Engineer: The target is a DUF2726 domain-containing protein from Cyanobacteriota.

Target sequence: MSYAYNSEEFDFNSENDFIPNFENGEIINELEMIVMEIVEMILGDRFRYCPQVPLGVICSHSVGWLPNEIWKFWVNSRVDIALMKRGFKASRNAKLVIECQSHYHDSLEAQVRDRKKAKLLEKVGVPLIYVRSVETDRRFYRFYTPDANRDIFYNIINQDGRTELETFLTAIVTL

Starting binder sequence: MEQELIKANLKILGKIIKAAEENPKYKEETRKLFDEYQAIRRNPDDPDQVRKYRRLLRKFRRVERKIERDQAAAQ

Modelled complex:
């Protein structure tokens, strides 16, 4: 039972030494911030970004039960970036999910979790794109689909590269 | 030379994606051309890239003219 969180030392009514120090943390990491800046520049006139959105919000479930493993994954998972259309009358559903990936996603355990997330997004019809930085050349970012049928390196400091990325993301959302 | 062909393809691709957003009847054909563009782009070491981009550009221009004719006829 190593997964149980022990909160006995944390007490909201206590003023003593047992209260942990809290600090104001970062909502998103550097790669996520860069991707959000790019997406806002390219698609911001049509879409609003939503960072750190619970998977349970995007992949809604109204049936009375789920198997425990699926339920735990569904309630505890988040997506890095969700895009929804701008406008008061527009649907407030996620139209695209972007997941910022690091080398930590290369482990088998992370790949299993990634596949579960991709499967749920597919079931609700929400496109999913992964993004990675290119360590050997920081001008480039890799954008790819879960099946890798689309897997392109885009130069984001070059206007032609940004235009190509805009065309790619627009195609994913539209087609 | 490749850069000019890529720019020409992207310009038309952007236009036909917008047409497909407005009218779903263009979506399937546009998706096929988008996939073809992505396939060429994914293989940057292919010695035939220039030839493949030129062939694709002819396809894009044909679809663009079809859409323009359809839009003119609707007005």
């Amino acid at each position: 039972m190593s997964y149980a969180y022990n909160s006995e030392e944390f007490d909201f009514n206590s003023e003593n030494d047992f209260i942990p120090n809290f600090e104001n943390g970062e909502i998103i990491n550097e790669l996520e911030m860069i991707v959000m800046e790019i997406v806002e520049m390219i698609l911001g006139d049509r879409f609003r970004y939503c960072p750190q959105v619970p998977l349970g919000v995007i992949c809604s479930h109204s049936v009375g039960w789920l198997p425990n493993e699926i339920w735990k994954f569904w309630v505890n998972s988040r997506v890095d970036i969700a895009l929804m259309k701008r406008g008061f009358k527009a649907s407030r559903n996620a139209k695209l999910v972007i997941e910022c990936q690091s080398h930590y996603h290369d482990s088998l355990e992370a790949q299993v979790r990634d596949r579960k997330k991709a499967k749920l997004l597919e079931k609700v019809g929400v496109p999913l794109i992964y993004v990675r930085s290119v360590e050997t050349d920081r001008r480039f970012y890799r954008f790819y689909t879960p099946d890798a049928n689309r897997d392109i390196f885009y130069n984001i400091i070059n206007q032609d590269g940004r235009t190509e990325l805009e065309t790619f993301l627009t195609a994913i959302v539209t087609l | 030379m490749e850069q000019e062909l890529i720019k020409a393809n992207l310009k038309i691709l952007g236009k036909i994606i917008k047409a497909a957003e407005e009218n779903p009847k263009y979506k399937e054909e546009t998706r096929k051309l988008f996939d073809e563009y992505q396939a060429i782009r994914r293989n940057p070491d292919d010695p035939d890239q220039v030839r493949k981009y030129r062939r694709l550009l002819r396809k894009f221009r044909r679809v663009e003219r079809k859409i323009e004719r359809d839009q003119a006829a609707a007005q």

Analyst: All structures and binding effects here come from computation rather than measurement.

Engineer: What does I17Y do in the binder's first helix?

Analyst: It is expected to hurt badly. I17 rests against the target's A171 and T174, and with tyrosine the binder has no reliable placement. The ring is probably too bulky for that spot.

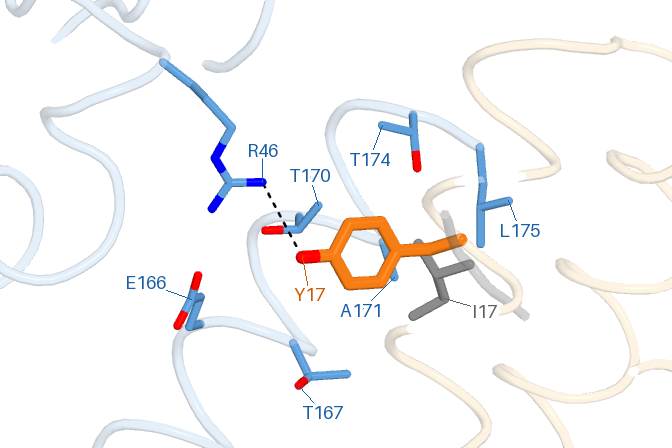
I17Y near target A171 and T174, with the old side chain gray, the new one orange and target residues blue. Here and below, any dashes link polar atoms that lie close in one sampled model; the discussion ignores those that don't recur across predictions.

Engineer: And K27W, in the second helix?

Analyst: That variant is predicted to bind much more weakly. Tryptophan keeps the lysine's contact with target L175 but drops its hydrogen bond to the T174 backbone. Binder R41 also loses its bond to the target's F153 backbone. Added bulk seems a poor substitute for those bonds.

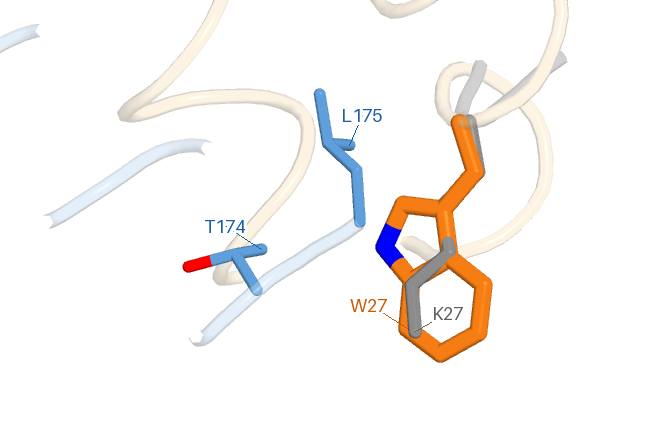
K27W beside target T174 and L175.

Engineer: How does K7Q/L10M compare with the baseline?

Analyst: It is expected to be a weaker binder. Methionine touches target E164 and T167 as leucine does. Glutamine still meets target D160 but, being neutral, cannot keep the salt bridge. That loss is a plausible cause, though the swaps can't be separated.

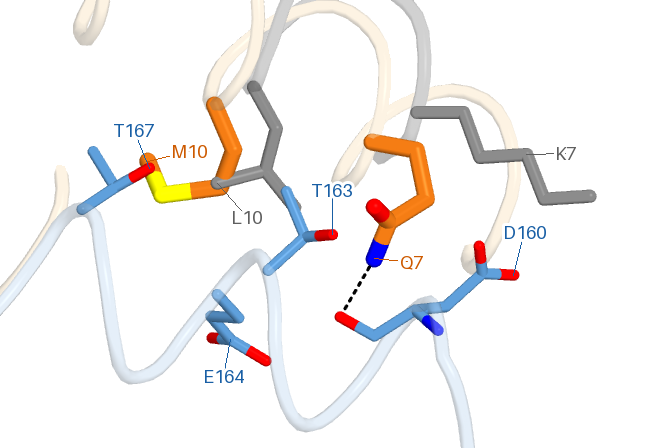
K7Q/L10M with target D160, T163, E164 and T167.

Engineer: What about L13T?

Analyst: It is expected to hurt. Both side chains touch target T167, but the shorter, more polar threonine probably covers it less well. Farther off, binder R42 loses contact with target D151.

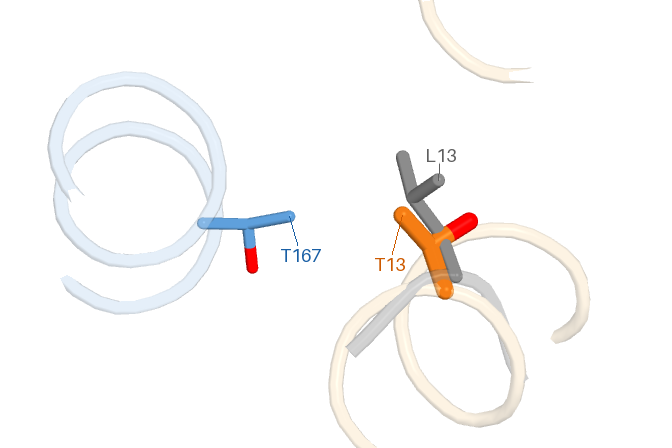
L13T next to target T167.

Engineer: Suppose the second helix gets R41Y.

Analyst: Predicted binding is far weaker. R41 lies against target I152, hydrogen-bonds to the F153 backbone and forms a salt bridge with E164, linking a strand and a helix of the target. Tyrosine lacks that charge and flexibility, which may be why no dependable complex emerges.

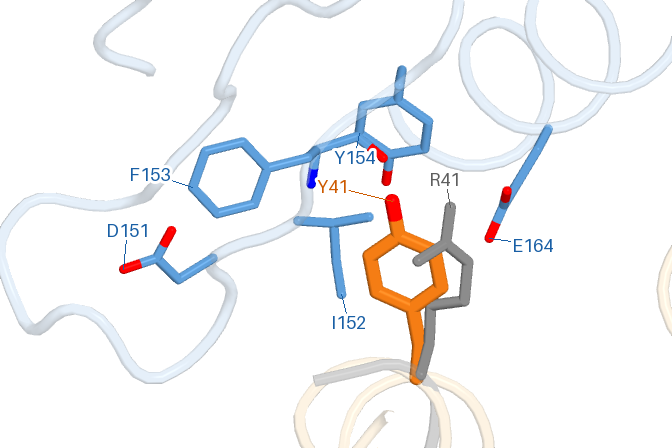
R41Y overlaid on the baseline's pose, near target I152, F153 and E164.

Engineer: What happens with Q38D?

Analyst: It is expected to hurt a great deal. Glutamine touches target R150 and F168, while aspartate gains a salt bridge to R150 but leaves F168. Binder R41 picks up a bond to the target's D151 backbone, yet K7, I17 and Y37 lose links to target D160, T174 and E164, respectively. A short, charged group apparently suits the aromatic surface poorly.

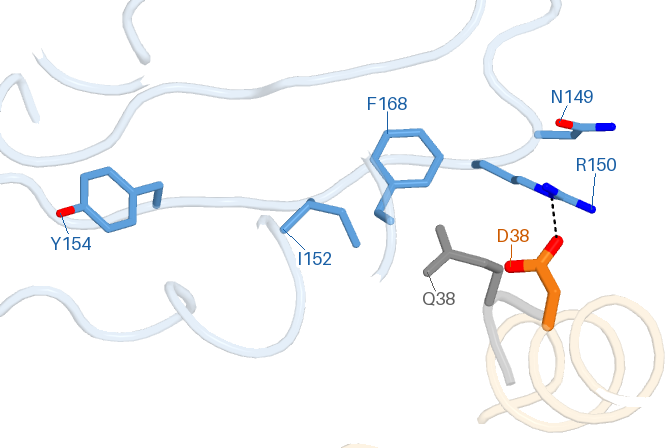
Q38D among target R150, I152 and F168.

Engineer: And R42Y?

Analyst: This one is predicted to bind more weakly. Arginine touches target N149 and D151 and hydrogen-bonds to the N149 backbone, whereas tyrosine only leans on I152. Binder F34 and D35 also lose target R150, and R41 loses its backbone bond. The arginine may steady this whole edge.

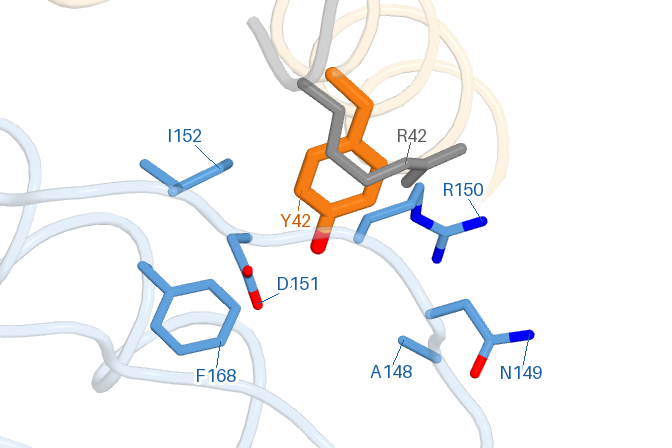
R42Y with target N149, R150, D151 and I152.

Engineer: How does R41K fare?

Analyst: It is expected to be a weaker binder. Lysine keeps the contact with target I152 and the salt bridge to E164, but misses the F153 backbone. Binder K27 and R42 shed contacts too. Charge alone seems insufficient, as arginine's branched tip can serve both partners.

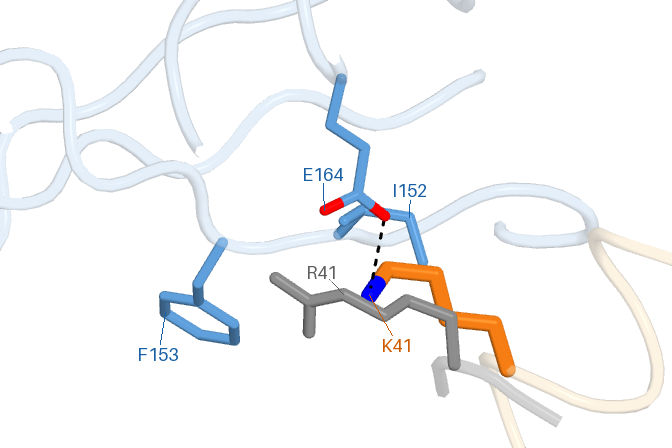
R41K near target I152, F153 and E164.

Engineer: What about L10K/F34A?

Analyst: The pair is expected to hurt severely, and the binding arrangement becomes uncertain. F34 fills a largely nonpolar patch formed by target R150, F168, A171, I172 and L175, which alanine would leave mostly empty. Lysine meanwhile puts a charge where L10 meets target E164 and T167. Either could contribute.

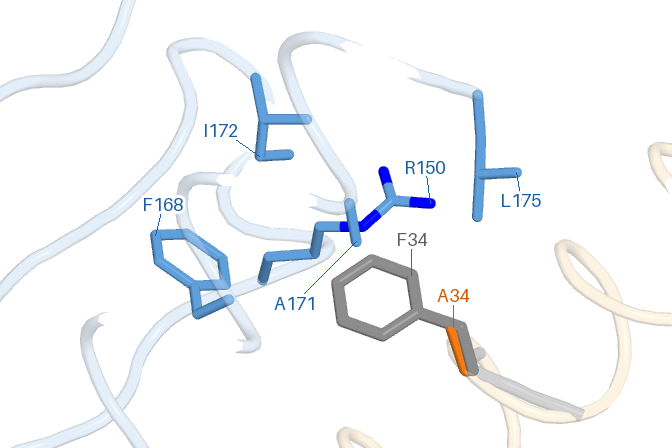
F34A overlaid on the baseline's pose, facing target R150, F168, A171, I172 and L175.

Engineer: Back in the first helix, what does I17E do?

Analyst: It is predicted to bind far more weakly, with no trustworthy placement. Burying a carboxylate against target A171 and T174 is probably costly. Taken with I17Y, this suggests the site prefers a nonpolar side chain of moderate size.

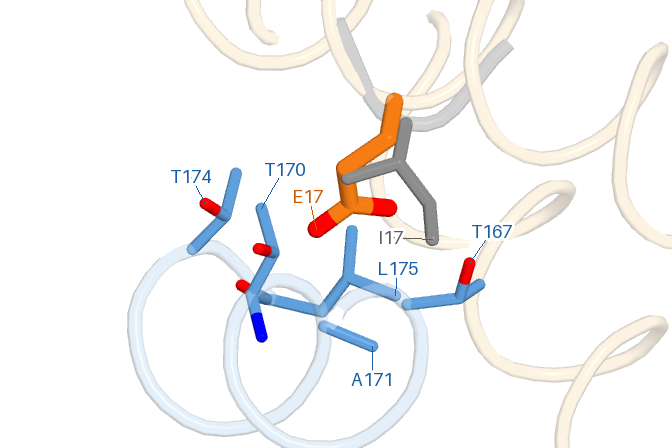
I17E overlaid on the baseline's pose, near target A171 and T174.

Engineer: And K7R?

Analyst: It is expected to help, and it becomes the baseline. Arginine keeps the contact and salt bridge with target D160, and binder Q3 gains a hydrogen bond to that aspartate, although R42 slips off target D151. Arginine's broad tip may hold the carboxylate better.

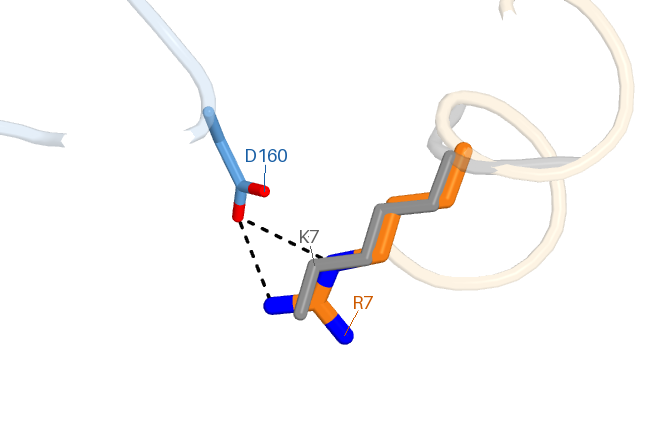
K7R beside target D160.

Engineer: With R7 in place, what does L10Q do?

Analyst: Weaker binding is predicted. Glutamine still touches target E164 and T167 and even hydrogen-bonds to T167. However, binder Q3 and R41 lose their hydrogen bonds, and I17 leaves target T174. Leucine's nonpolar fit seems worth more than the added bond.

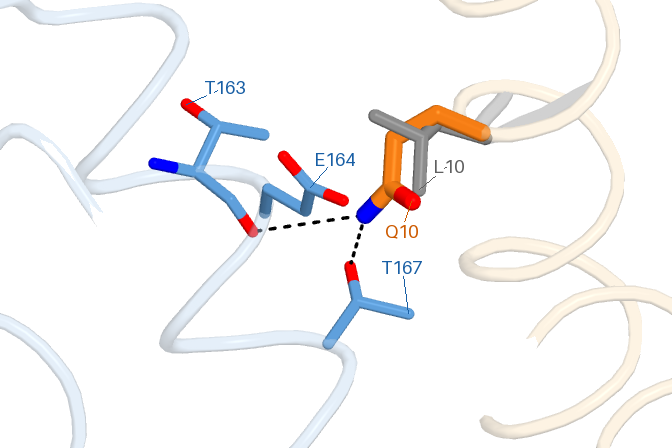
L10Q with target T163, E164 and T167.

Engineer: How about Q3R/D70E?

Analyst: That variant is expected to be a much weaker binder, and its position on the target is unresolved. In the baseline, Q3 hydrogen-bonds to target D160, while D70, in the third helix, has no lasting target contact. Arginine near an aspartate looks reasonable, so the contacts don't explain this result or single out either swap.

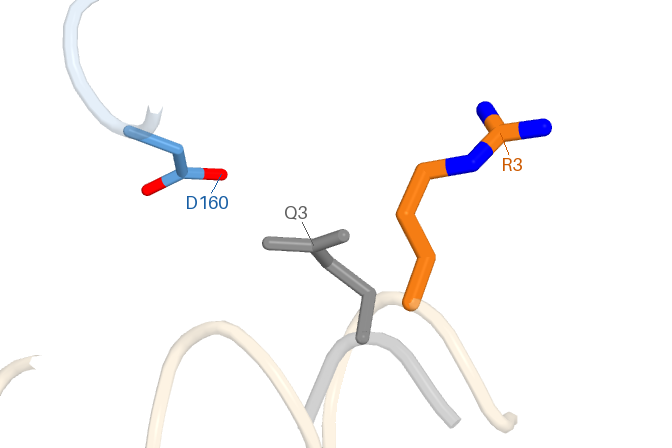
Q3R overlaid on the baseline's pose, near target D160.

Engineer: What does G14R do?

Analyst: It is predicted to bind more tightly, so R14 joins R7 in the baseline. Glycine makes no steady contact, whereas arginine reaches target T163 and T167 and forms a salt bridge with E166. Binder R42 also regains target D151. The new reach probably helps, and replacing glycine may stabilize the helix.

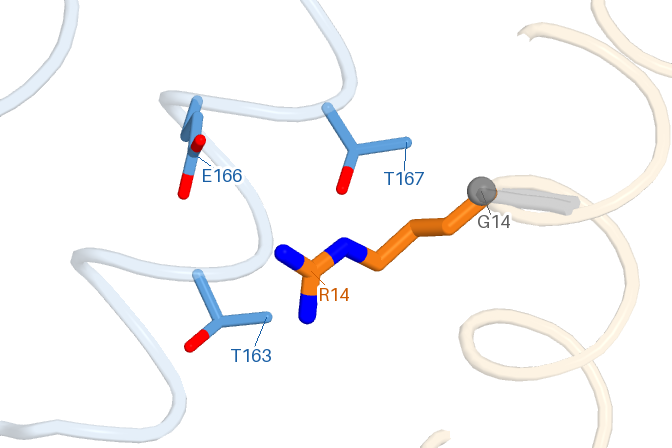
G14R with target T163, E166 and T167.

Engineer: And I16L/Q38L on top of that?

Analyst: The pair is expected to help, and both swaps carry forward. Position 16 has no steady target contact either way. Q38 touches only target F168 in the baseline, while leucine also reaches R150 and I152. That comes despite Q3 losing its hydrogen bond, R14 and Y37 shedding contacts, and binder R31 nearing the like-charged target R150. Better nonpolar packing is a likely reason and fits the Q38D result, but I16L's share is unknown.

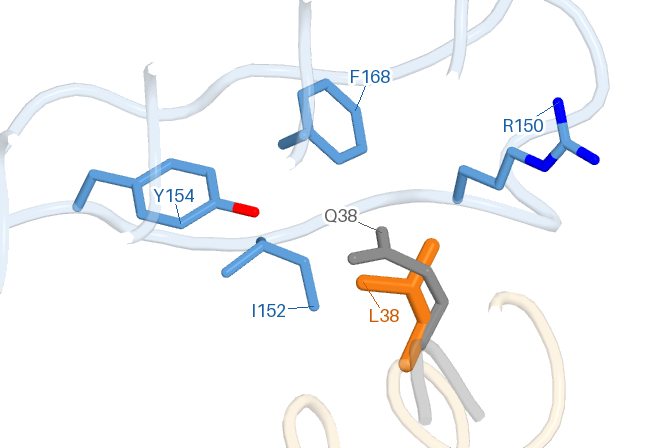
Q38L among target R150, I152, Y154 and F168.

Engineer: What about Q3V/F34Y?

Analyst: It is expected to be a weaker binder. Valine only grazes target D160, which glutamine rests against. Tyrosine keeps target F168 and A171 but loses R150, I172 and L175, and binder D35 and L38 also let go of R150. New links from binder E21 to target R46 and from binder R42 to the R150 backbone apparently don't compensate. The hydroxyl may fit the nonpolar patch poorly, though neither swap is isolated.

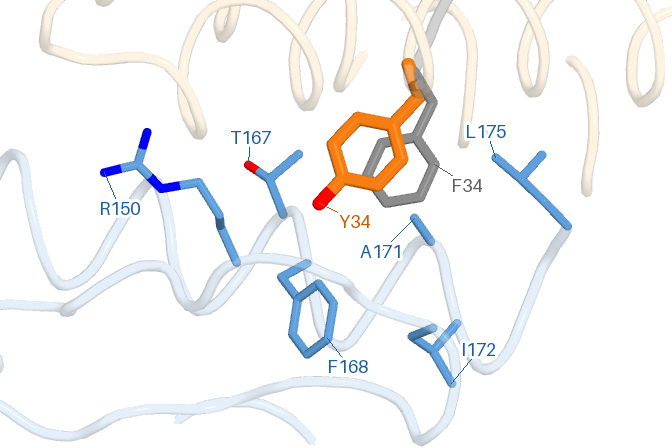
F34Y facing target R150, F168, A171, I172 and L175.

Engineer: Which design comes out best overall?

Analyst: The one carrying K7R/G14R/I16L/Q38L. It is predicted to bind far more tightly than the start, and its modelled interface is confident.

Final binder sequence: MEQELIRANLKILRKLIKAAEENPKYKEETRKLFDEYLAIRRNPDDPDQVRKYRRLLRKFRRVERKIERDQAAAQ

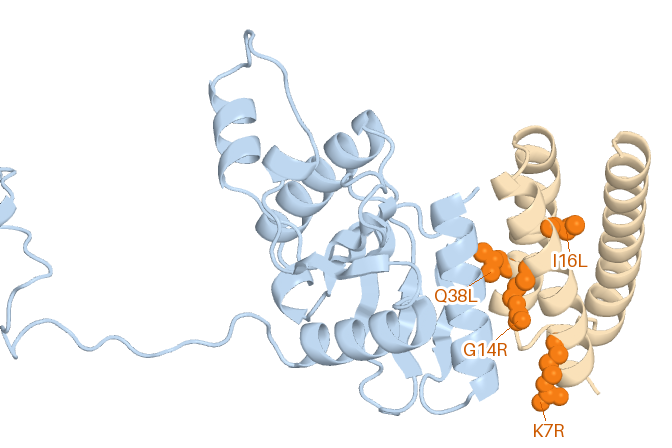
The final complex, with the target pale blue, the binder pale orange and side chains changed from the start as orange spheres.

Engineer: So what does this target want from a binder?

Analyst: The predictions favor a nonpolar center. Binder F34 and L38 cover the patch around target F168, while L10, L13 and I17 follow the target helix from E164 to T174.

Around that, they favor long, positively charged side chains on the binder. R7 pairs with target D160, R41 joins E164 to the F153 backbone, and K27 and R42 bond to the backbones of T174 and N149. R14 lies against target T167, though its E166 salt bridge isn't a steady feature of the final model. Binder D35 supplies a negative partner for target R150.

They disfavor aromatic rings at binder positions 17, 27, 41 and 42, lysine at 41, acids at 17 and 38, and glutamine at 10 or threonine at 13. Changing F34 also looks risky, though that evidence comes from paired swaps. As Q38D and L10Q suggest, a new salt bridge or hydrogen bond may not pay when existing contacts are lost with it.